The starting design is an antibody Fv modelled against the addiction module toxin RelE from the Patescibacteria group. Its heavy chain meets a target loop and the neighbouring strands, while its light chain rests mainly on a helix.

Target sequence: MNHFDSLPEFEREFKRLSKRYHSLRQDFNDLEDVLRVLPTGSGKNFTIIYHSEKVKLVKVRLACKSLRGRSIRVIYAYHNDAAAFVYIEMYFKGDKTNENRERIKNYLKG

Starting design: VH: QVQLVQSGAEVKKPGASVKVSCKAFGYTFFEKEIHWVRQAPGQGLEWVGWIDPSNGETKYAQKFQGRVTMTRDTSISTAYMELSRLRSDDTAVYYCARFPMGDGDDDEDVWGQGTMVTVSS VL: DIQMTQSPSSVSASVGDRVTIACRASQDPLAFVNWYQQRPGKAPQLLIYAANKLYSGVPSRFSGSGSGTDFTLTINSLQPEDFATYYCQQLLFAPDTFGGGTKLEIK

Predicted starting complex, target first:
Amino acid sequence: MNHFDSLPEFEREFKRLSKRYHSLRQDFNDLEDVLRVLPTGSGKNFTIIYHSEKVKLVKVRLACKSLRGRSIRVIYAYHNDAAAFVYIEMYFKGDKTNENRERIKNYLKG
Amino acid sequence: QVQLVQSGAEVKKPGASVKVSCKAFGYTFFEKEIHWVRQAPGQGLEWVGWIDPSNGETKYAQKFQGRVTMTRDTSISTAYMELSRLRSDDTAVYYCARFPMGDGDDDEDVWGQGTMVTVSS
Amino acid sequence: DIQMTQSPSSVSASVGDRVTIACRASQDPLAFVNWYQQRPGKAPQLLIYAANKLYSGVPSRFSGSGSGTDFTLTINSLQPEDFATYYCQQLLFAPDTFGGGTKLEIK
């Protein structure tokens, strides 16, 4: 029913961060469980940063047990017609303050 | 509670440099971009550049490239903007600021009080 | 670079009027557009962020709209304290450019 995919850049980021934060695999699985029920999440930890009739981009403040907080960010697209998720970026707020806007623009173009 | 407090007014001669400081209060300094904006008397707002305090990355508007340097000291939660080879048309109020972006990261509209830089003979 | 072309450069209006101010981006800023009010001698203050979201504490007579490259700030039922200069800004790509400003004068 729901289809989850990832950009290659996201997969590299997830792999790198998982080596530093051992809980991250489970933390991410917990996020996916929420998305299966609520594709754009709910509450202050999920923000729609762009939307059109076909796609919504969401920024998530991900709970990370290893960091004891919500300092991990995940950007994903939800494609309404296909019921499909594409993970775009994962980053730690201590490594950079904001998401890669170029990646977002390129994703939406292509 | 969240504040950006800037250093005081400066008077400089053409050819000199000025360094303006911007100290952050009430939030985790490395988590938010710091932008610099200037406004010449009677004129509009002009974006000068920004710095990512977490890693020191910067970007500058093309017209300031080569004359502006933005730095930060995370130990005292302070950002700096240095403008060199000053000209009379650099006379302006210089602001540091945070811009809300609608992205869910506790975005507050915060501007420093401004620093008047006057460049005259 | 994304240019923001703001119009009009000035407008005169009466208390109670509805005023609209326009900004056109040279390319789509993906709704990363802010609107600011600046009173003489003061730093700018945010009114609208993300093209259409009202900032906390801003009166509901202010609203933002637009998509693609065309954005509008609307002030319904103009009040005497709304005398100021208004700026749009795009925040998608550096430089985070501002429009040229619109000076609103109350008749």

The structures and binding effects in this ranked series of variants are a prediction model's plausible estimates, and none has been measured. Numbering is sequential along each chain, and residues with no chain label belong to the target.

Heavy-chain E31, E33, D52 and N55 hydrogen-bond to the target's K93–N98 loop. Heavy-chain D103 forms a salt bridge with K59, and heavy-chain D105 pairs with K59, R73 and K93. Light-chain L30, F32, L92 and F93 cover the helix around R101 and K105.

Step 1, heavy-chain F30I/E31D with light-chain L91F, is predicted to impair binding severely. In the baseline, heavy-chain F30 brushes the loop, while heavy-chain E31 and light-chain L91 bond through their backbones to K93 and R101, respectively. The variant cannot be placed reliably, and no single replacement can be blamed.

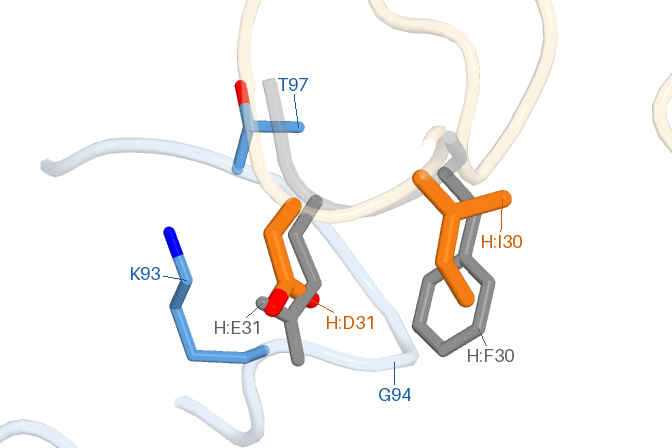
Heavy-chain F30I/E31D beside K93, G94 and T97, with old side chains gray, new ones orange and target residues blue. Only one of the repeated predictions is pictured each time, with dashes for its possible hydrogen bonds; the text follows the consensus of the predictions, so the two can differ.

Step 2 combines heavy-chain M101W/D103R with light-chain F32E and is predicted to bind far worse. Heavy-chain M101 and light-chain F32 originally lie against R101. The new pose is uncertain, but exchanging the aspartate partner of K59 for arginine could turn attraction into repulsion.

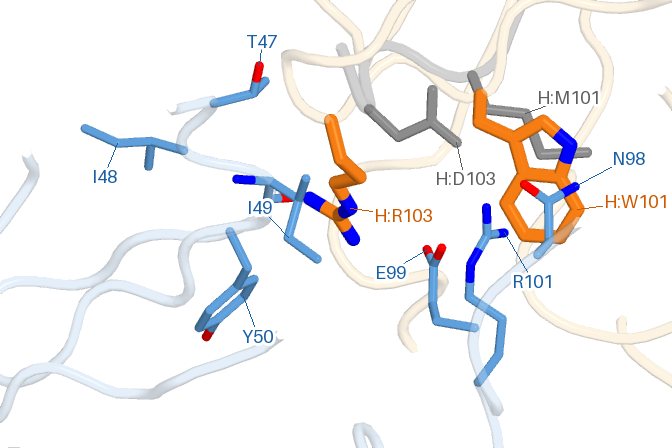
Heavy-chain M101W/D103R laid onto the baseline pose, near I49, E99 and R101.

In step 3, light-chain A94Y alone greatly impairs predicted binding. The alanine has no stable target contact and the tyrosine variant has no dependable pose, so contacts do not explain the loss.

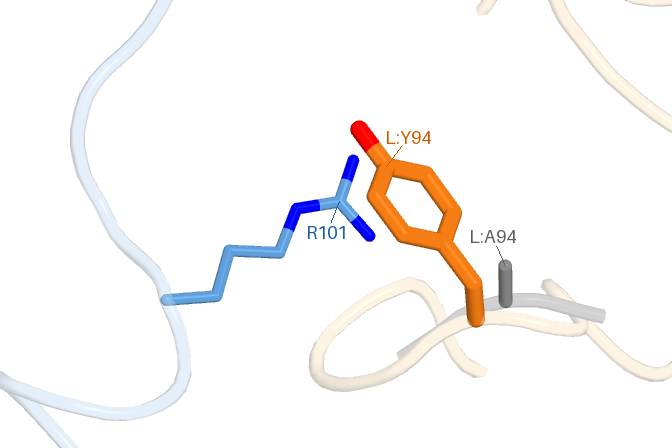
Light-chain A94Y beside R101.

Heavy-chain S54L, in step 4, is also predicted to bind much worse. The serine skims K93–T97, a polar stretch that may accommodate a larger, nonpolar leucine poorly, although no reliable pose confirms this.

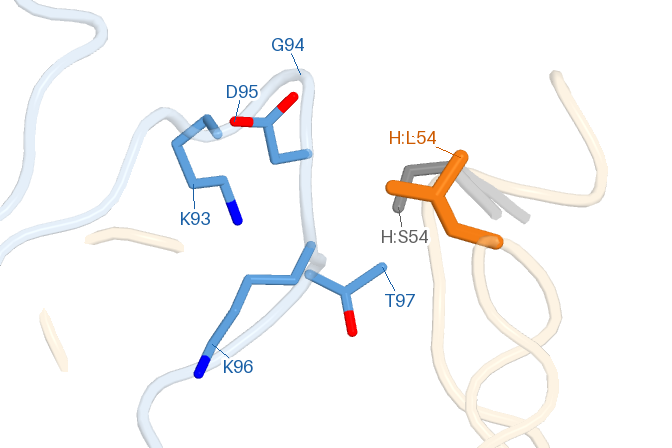
Heavy-chain S54L beside K93–T97.

Step 5 makes heavy-chain F30L/E31T/S54N, and predicted binding falls sharply. All the replaced residues border the same loop, with the glutamate's backbone bonding to K93. Their separate effects are unresolved, as is the variant's placement.

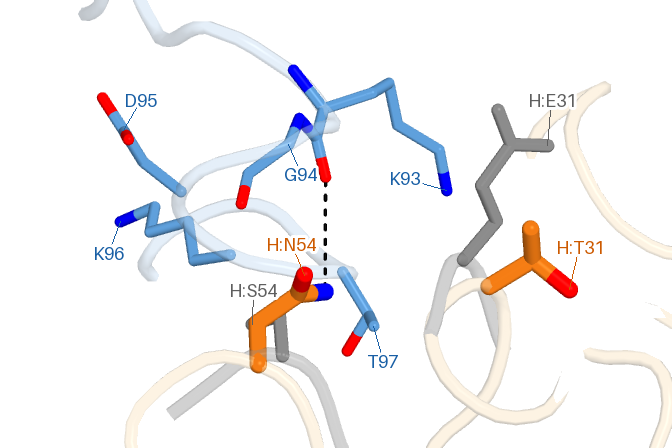
Heavy-chain E31T/S54N near K93–T97.

With heavy-chain G102Y, step 6 is predicted to bind far worse. The glycine lies just against the T47–I49 strand, where a ring may lack room, though the variant's geometry is uncertain.

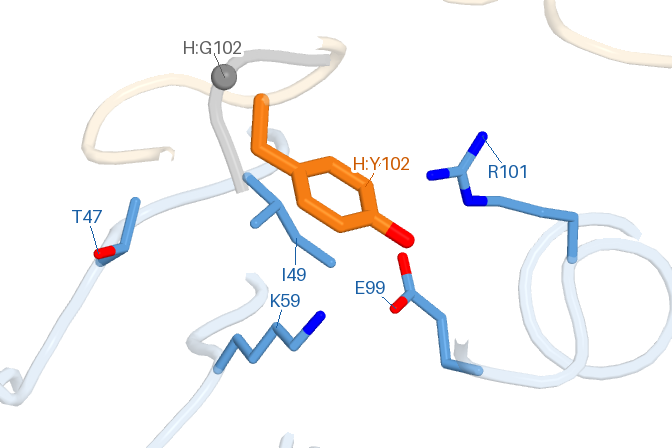
Heavy-chain G102Y laid onto the baseline pose, near T47, I49 and K59.

Step 7, heavy-chain S54K/G104P with light-chain F93L, is predicted to impair binding. No trustworthy pose emerges. A lysine near K93 and K96, a stiffened backbone near R61, or the loss of a ring against the helix could each contribute.

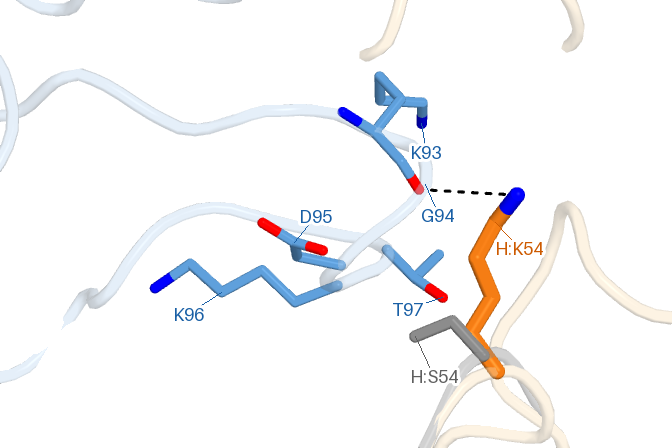
Heavy-chain S54K beside K93–T97.

Step 8 introduces light-chain D96I, which is predicted to improve binding greatly and becomes the baseline. Neither side chain contacts the target consistently, but heavy-chain D105 gains a salt bridge with R61. The benefit appears indirect: a nonpolar residue here may better support the antibody's binding loops.

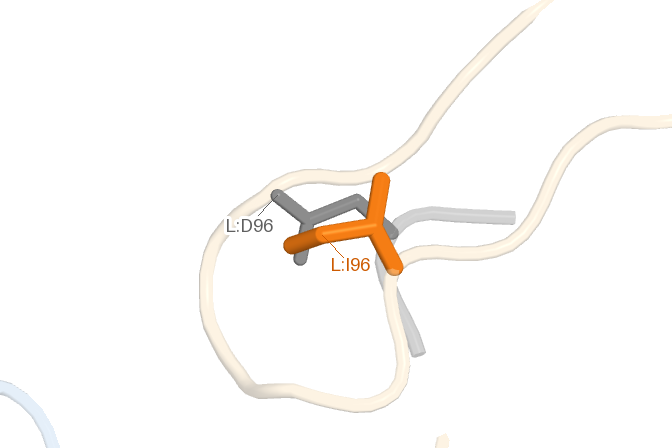
Light-chain D96I, with no target residue close enough to draw.

Step 9 pairs heavy-chain F30H/S54N with light-chain D28Q and is predicted to bind much worse. The histidine, like the phenylalanine, only grazes T97, while the asparagine adds hydrogen bonds to the K93 and G94 backbone. The backbone bond from light-chain D28 to K105 disappears. Added hydrogen bonds thus do not guarantee a net gain.

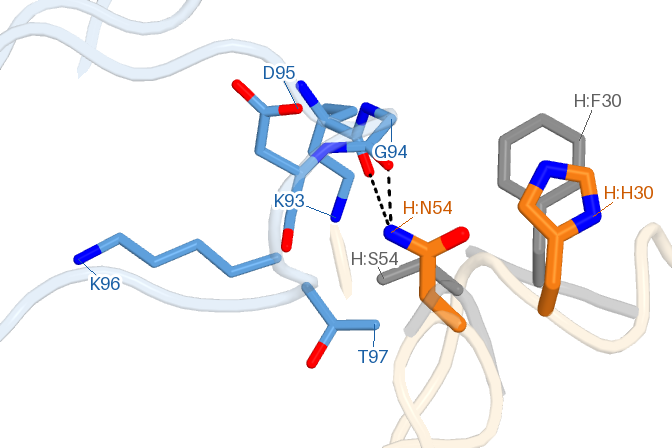
Heavy-chain F30H/S54N along K93–T97.

Heavy-chain F30R, in step 10, is predicted to improve binding and is carried forward. Light contact with T97 extends to G94, and heavy-chain D103 settles against K59. These small changes explain little, though arginine may suit this polar edge better than phenylalanine.

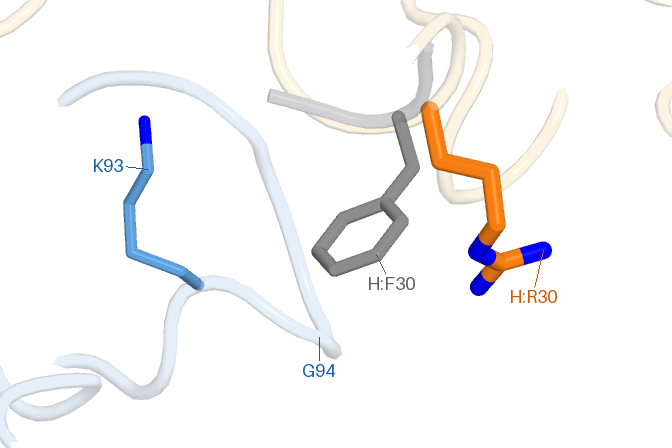
Heavy-chain F30R near K93 and G94.

In step 11, heavy-chain D52Y/M101W/D103H is predicted to impair binding strongly. The larger residues all find contacts: tyrosine along D95–T97, tryptophan on N98 and R101, and histidine with I49, K59, E99 and R101. However, the aspartates' hydrogen bonds to T97 and salt bridges to K59 and R101 vanish, as does the bridge from heavy-chain D105 to K93. Extra packing apparently cannot compensate.

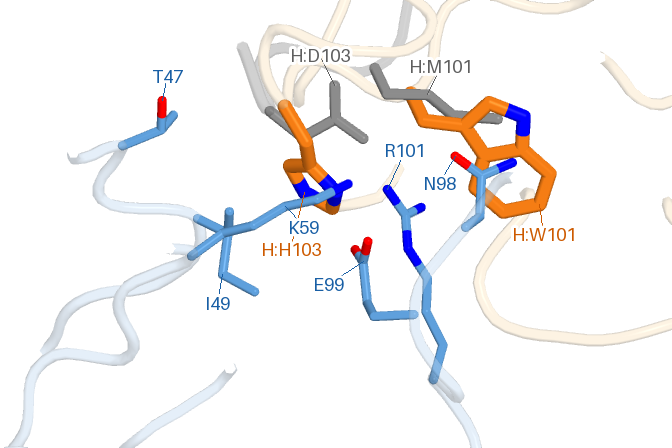
Heavy-chain M101W/D103H among K59, N98, E99 and R101.

Step 12, heavy-chain D52T with light-chain F32E/F93E, is predicted to bind far worse. It removes the aspartate bonded to T97 and the rings lying on R101 and K105. Glutamates may be poor substitutes for that packing despite their complementary charge, but the pose is too uncertain to tell.

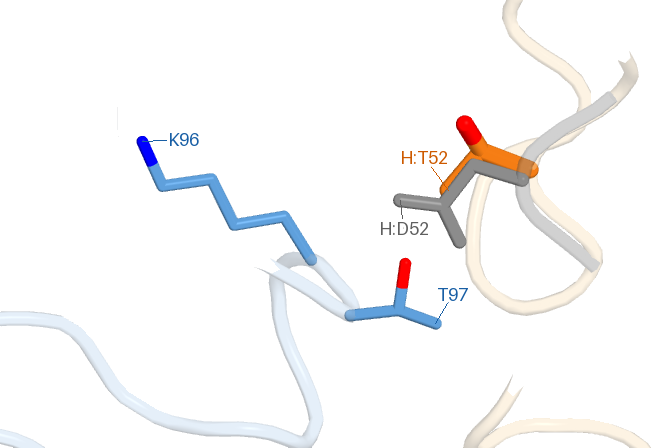
Heavy-chain D52T laid onto the baseline pose, beside K96 and T97.

Step 13 makes light-chain P29G/F32R/A94Y, is predicted to bind better, and becomes the baseline. The pose shifts. Glycine forms a backbone-to-backbone hydrogen bond with H51, where proline had no lasting contact. Arginine trades the phenylalanine's packing on R101 for contact with I49 and a salt bridge to E99, despite the nearby positive charges of K59 and R101. Tyrosine now lies against R101 and hydrogen-bonds to it, while light-chain D28 releases K105. Given step 3, the tyrosine's effect seems to depend on the other replacements present.

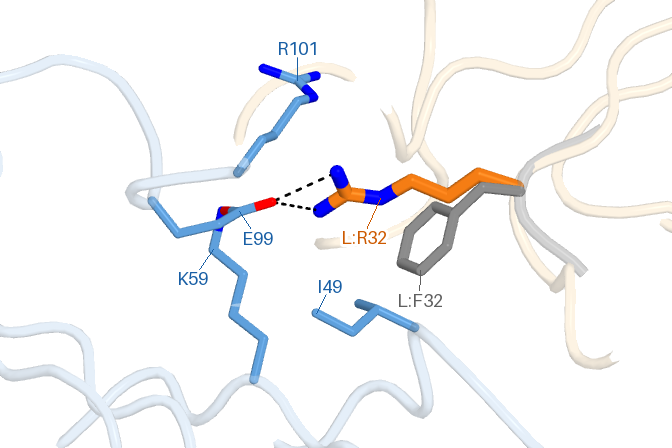
Light-chain F32R near I49, K59, E99 and R101, with the previous binder laid onto the new pose.

Light-chain R32H, in step 14, is predicted to impair binding. Histidine stays on I49 and bonds to the I48 backbone, but the E99 salt bridge is gone. Heavy-chain E33 also loses its bridge to R101, and heavy-chain D106 its bond to N98.

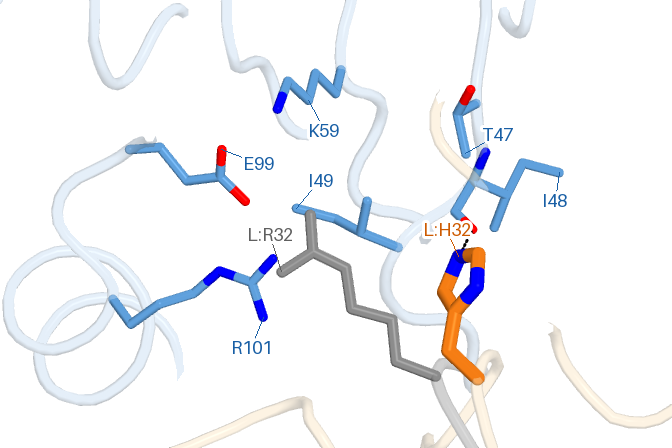
Light-chain R32H near I48, I49 and E99.

Step 15 tries light-chain R32W, which is likewise predicted to bind worse than the baseline. Tryptophan only brushes I49, and the salt bridges to E99 and from heavy-chain E33 to R101 are again absent, although heavy-chain D103 gains bridges to R73 and K93. Both ring replacements suggest that arginine's reach and charge matter here.

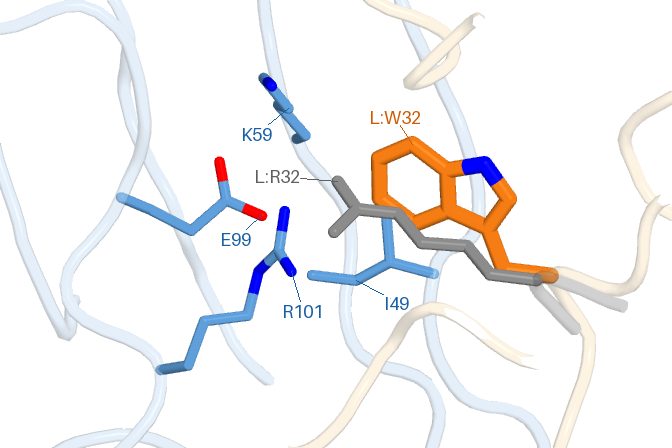
Light-chain R32W near I49, K59, E99 and R101.

In step 16, heavy-chain S54D/N55K/G104W is predicted to impair binding. Tryptophan spreads over N45 and K59–R61, but the glycine's backbone bond to R61 is lost, along with the serine and asparagine bonds to the D95 backbone. Heavy-chain D105 also parts from K59, and heavy-chain R30 loses a bond to G94. Bulk again seems a poor trade for polar contacts.

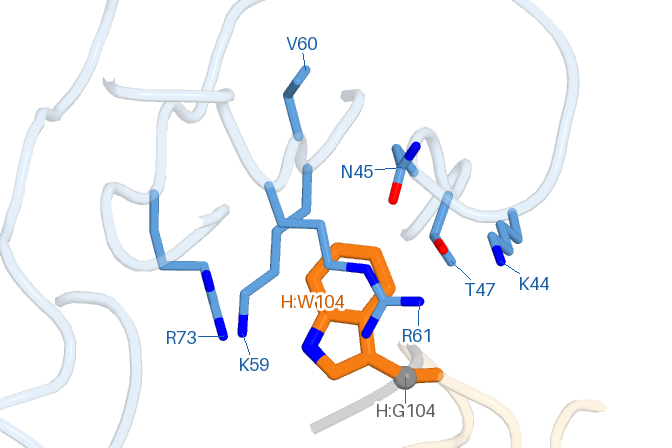
Heavy-chain G104W near N45, K59, V60 and R61.

The best design overall is that of step 13, carrying heavy-chain F30R and light-chain P29G/F32R/A94Y/D96I. Its interface is confidently modelled, and it is predicted to bind far better than the start.

Final design: VH: QVQLVQSGAEVKKPGASVKVSCKAFGYTFREKEIHWVRQAPGQGLEWVGWIDPSNGETKYAQKFQGRVTMTRDTSISTAYMELSRLRSDDTAVYYCARFPMGDGDDDEDVWGQGTMVTVSS VL: DIQMTQSPSSVSASVGDRVTIACRASQDGLARVNWYQQRPGKAPQLLIYAANKLYSGVPSRFSGSGSGTDFTLTINSLQPEDFATYYCQQLLFYPITFGGGTKLEIK

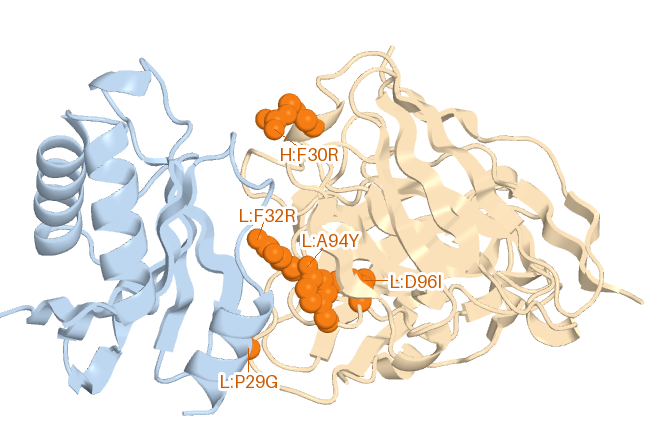
The final complex, with the target pale blue, the binder pale orange and side chains that differ from the start as orange spheres.

Against this target, the predictions favor aspartates at heavy-chain 103 and 105, facing the basic patch of K59, R61, R73 and K93, with glycines at heavy-chain 102 and 104. The G94–N98 stretch suits hydrogen-bonding partners, supplied by heavy-chain R30, E33, D52, S54, N55 and D106. Light-chain L92 and F93 provide nonpolar cover for I49, Y50, K105 and L108. Light-chain G29, R32 and Y94 are favored as a set, engaging H51, E99 and R101, and isoleucine is preferred to aspartate at light-chain 96, away from direct contact. The predictions disfavor bulky residues at heavy-chain 54 and 102, rings in place of light-chain R32, and combinations that give up established salt bridges and hydrogen bonds for more packing.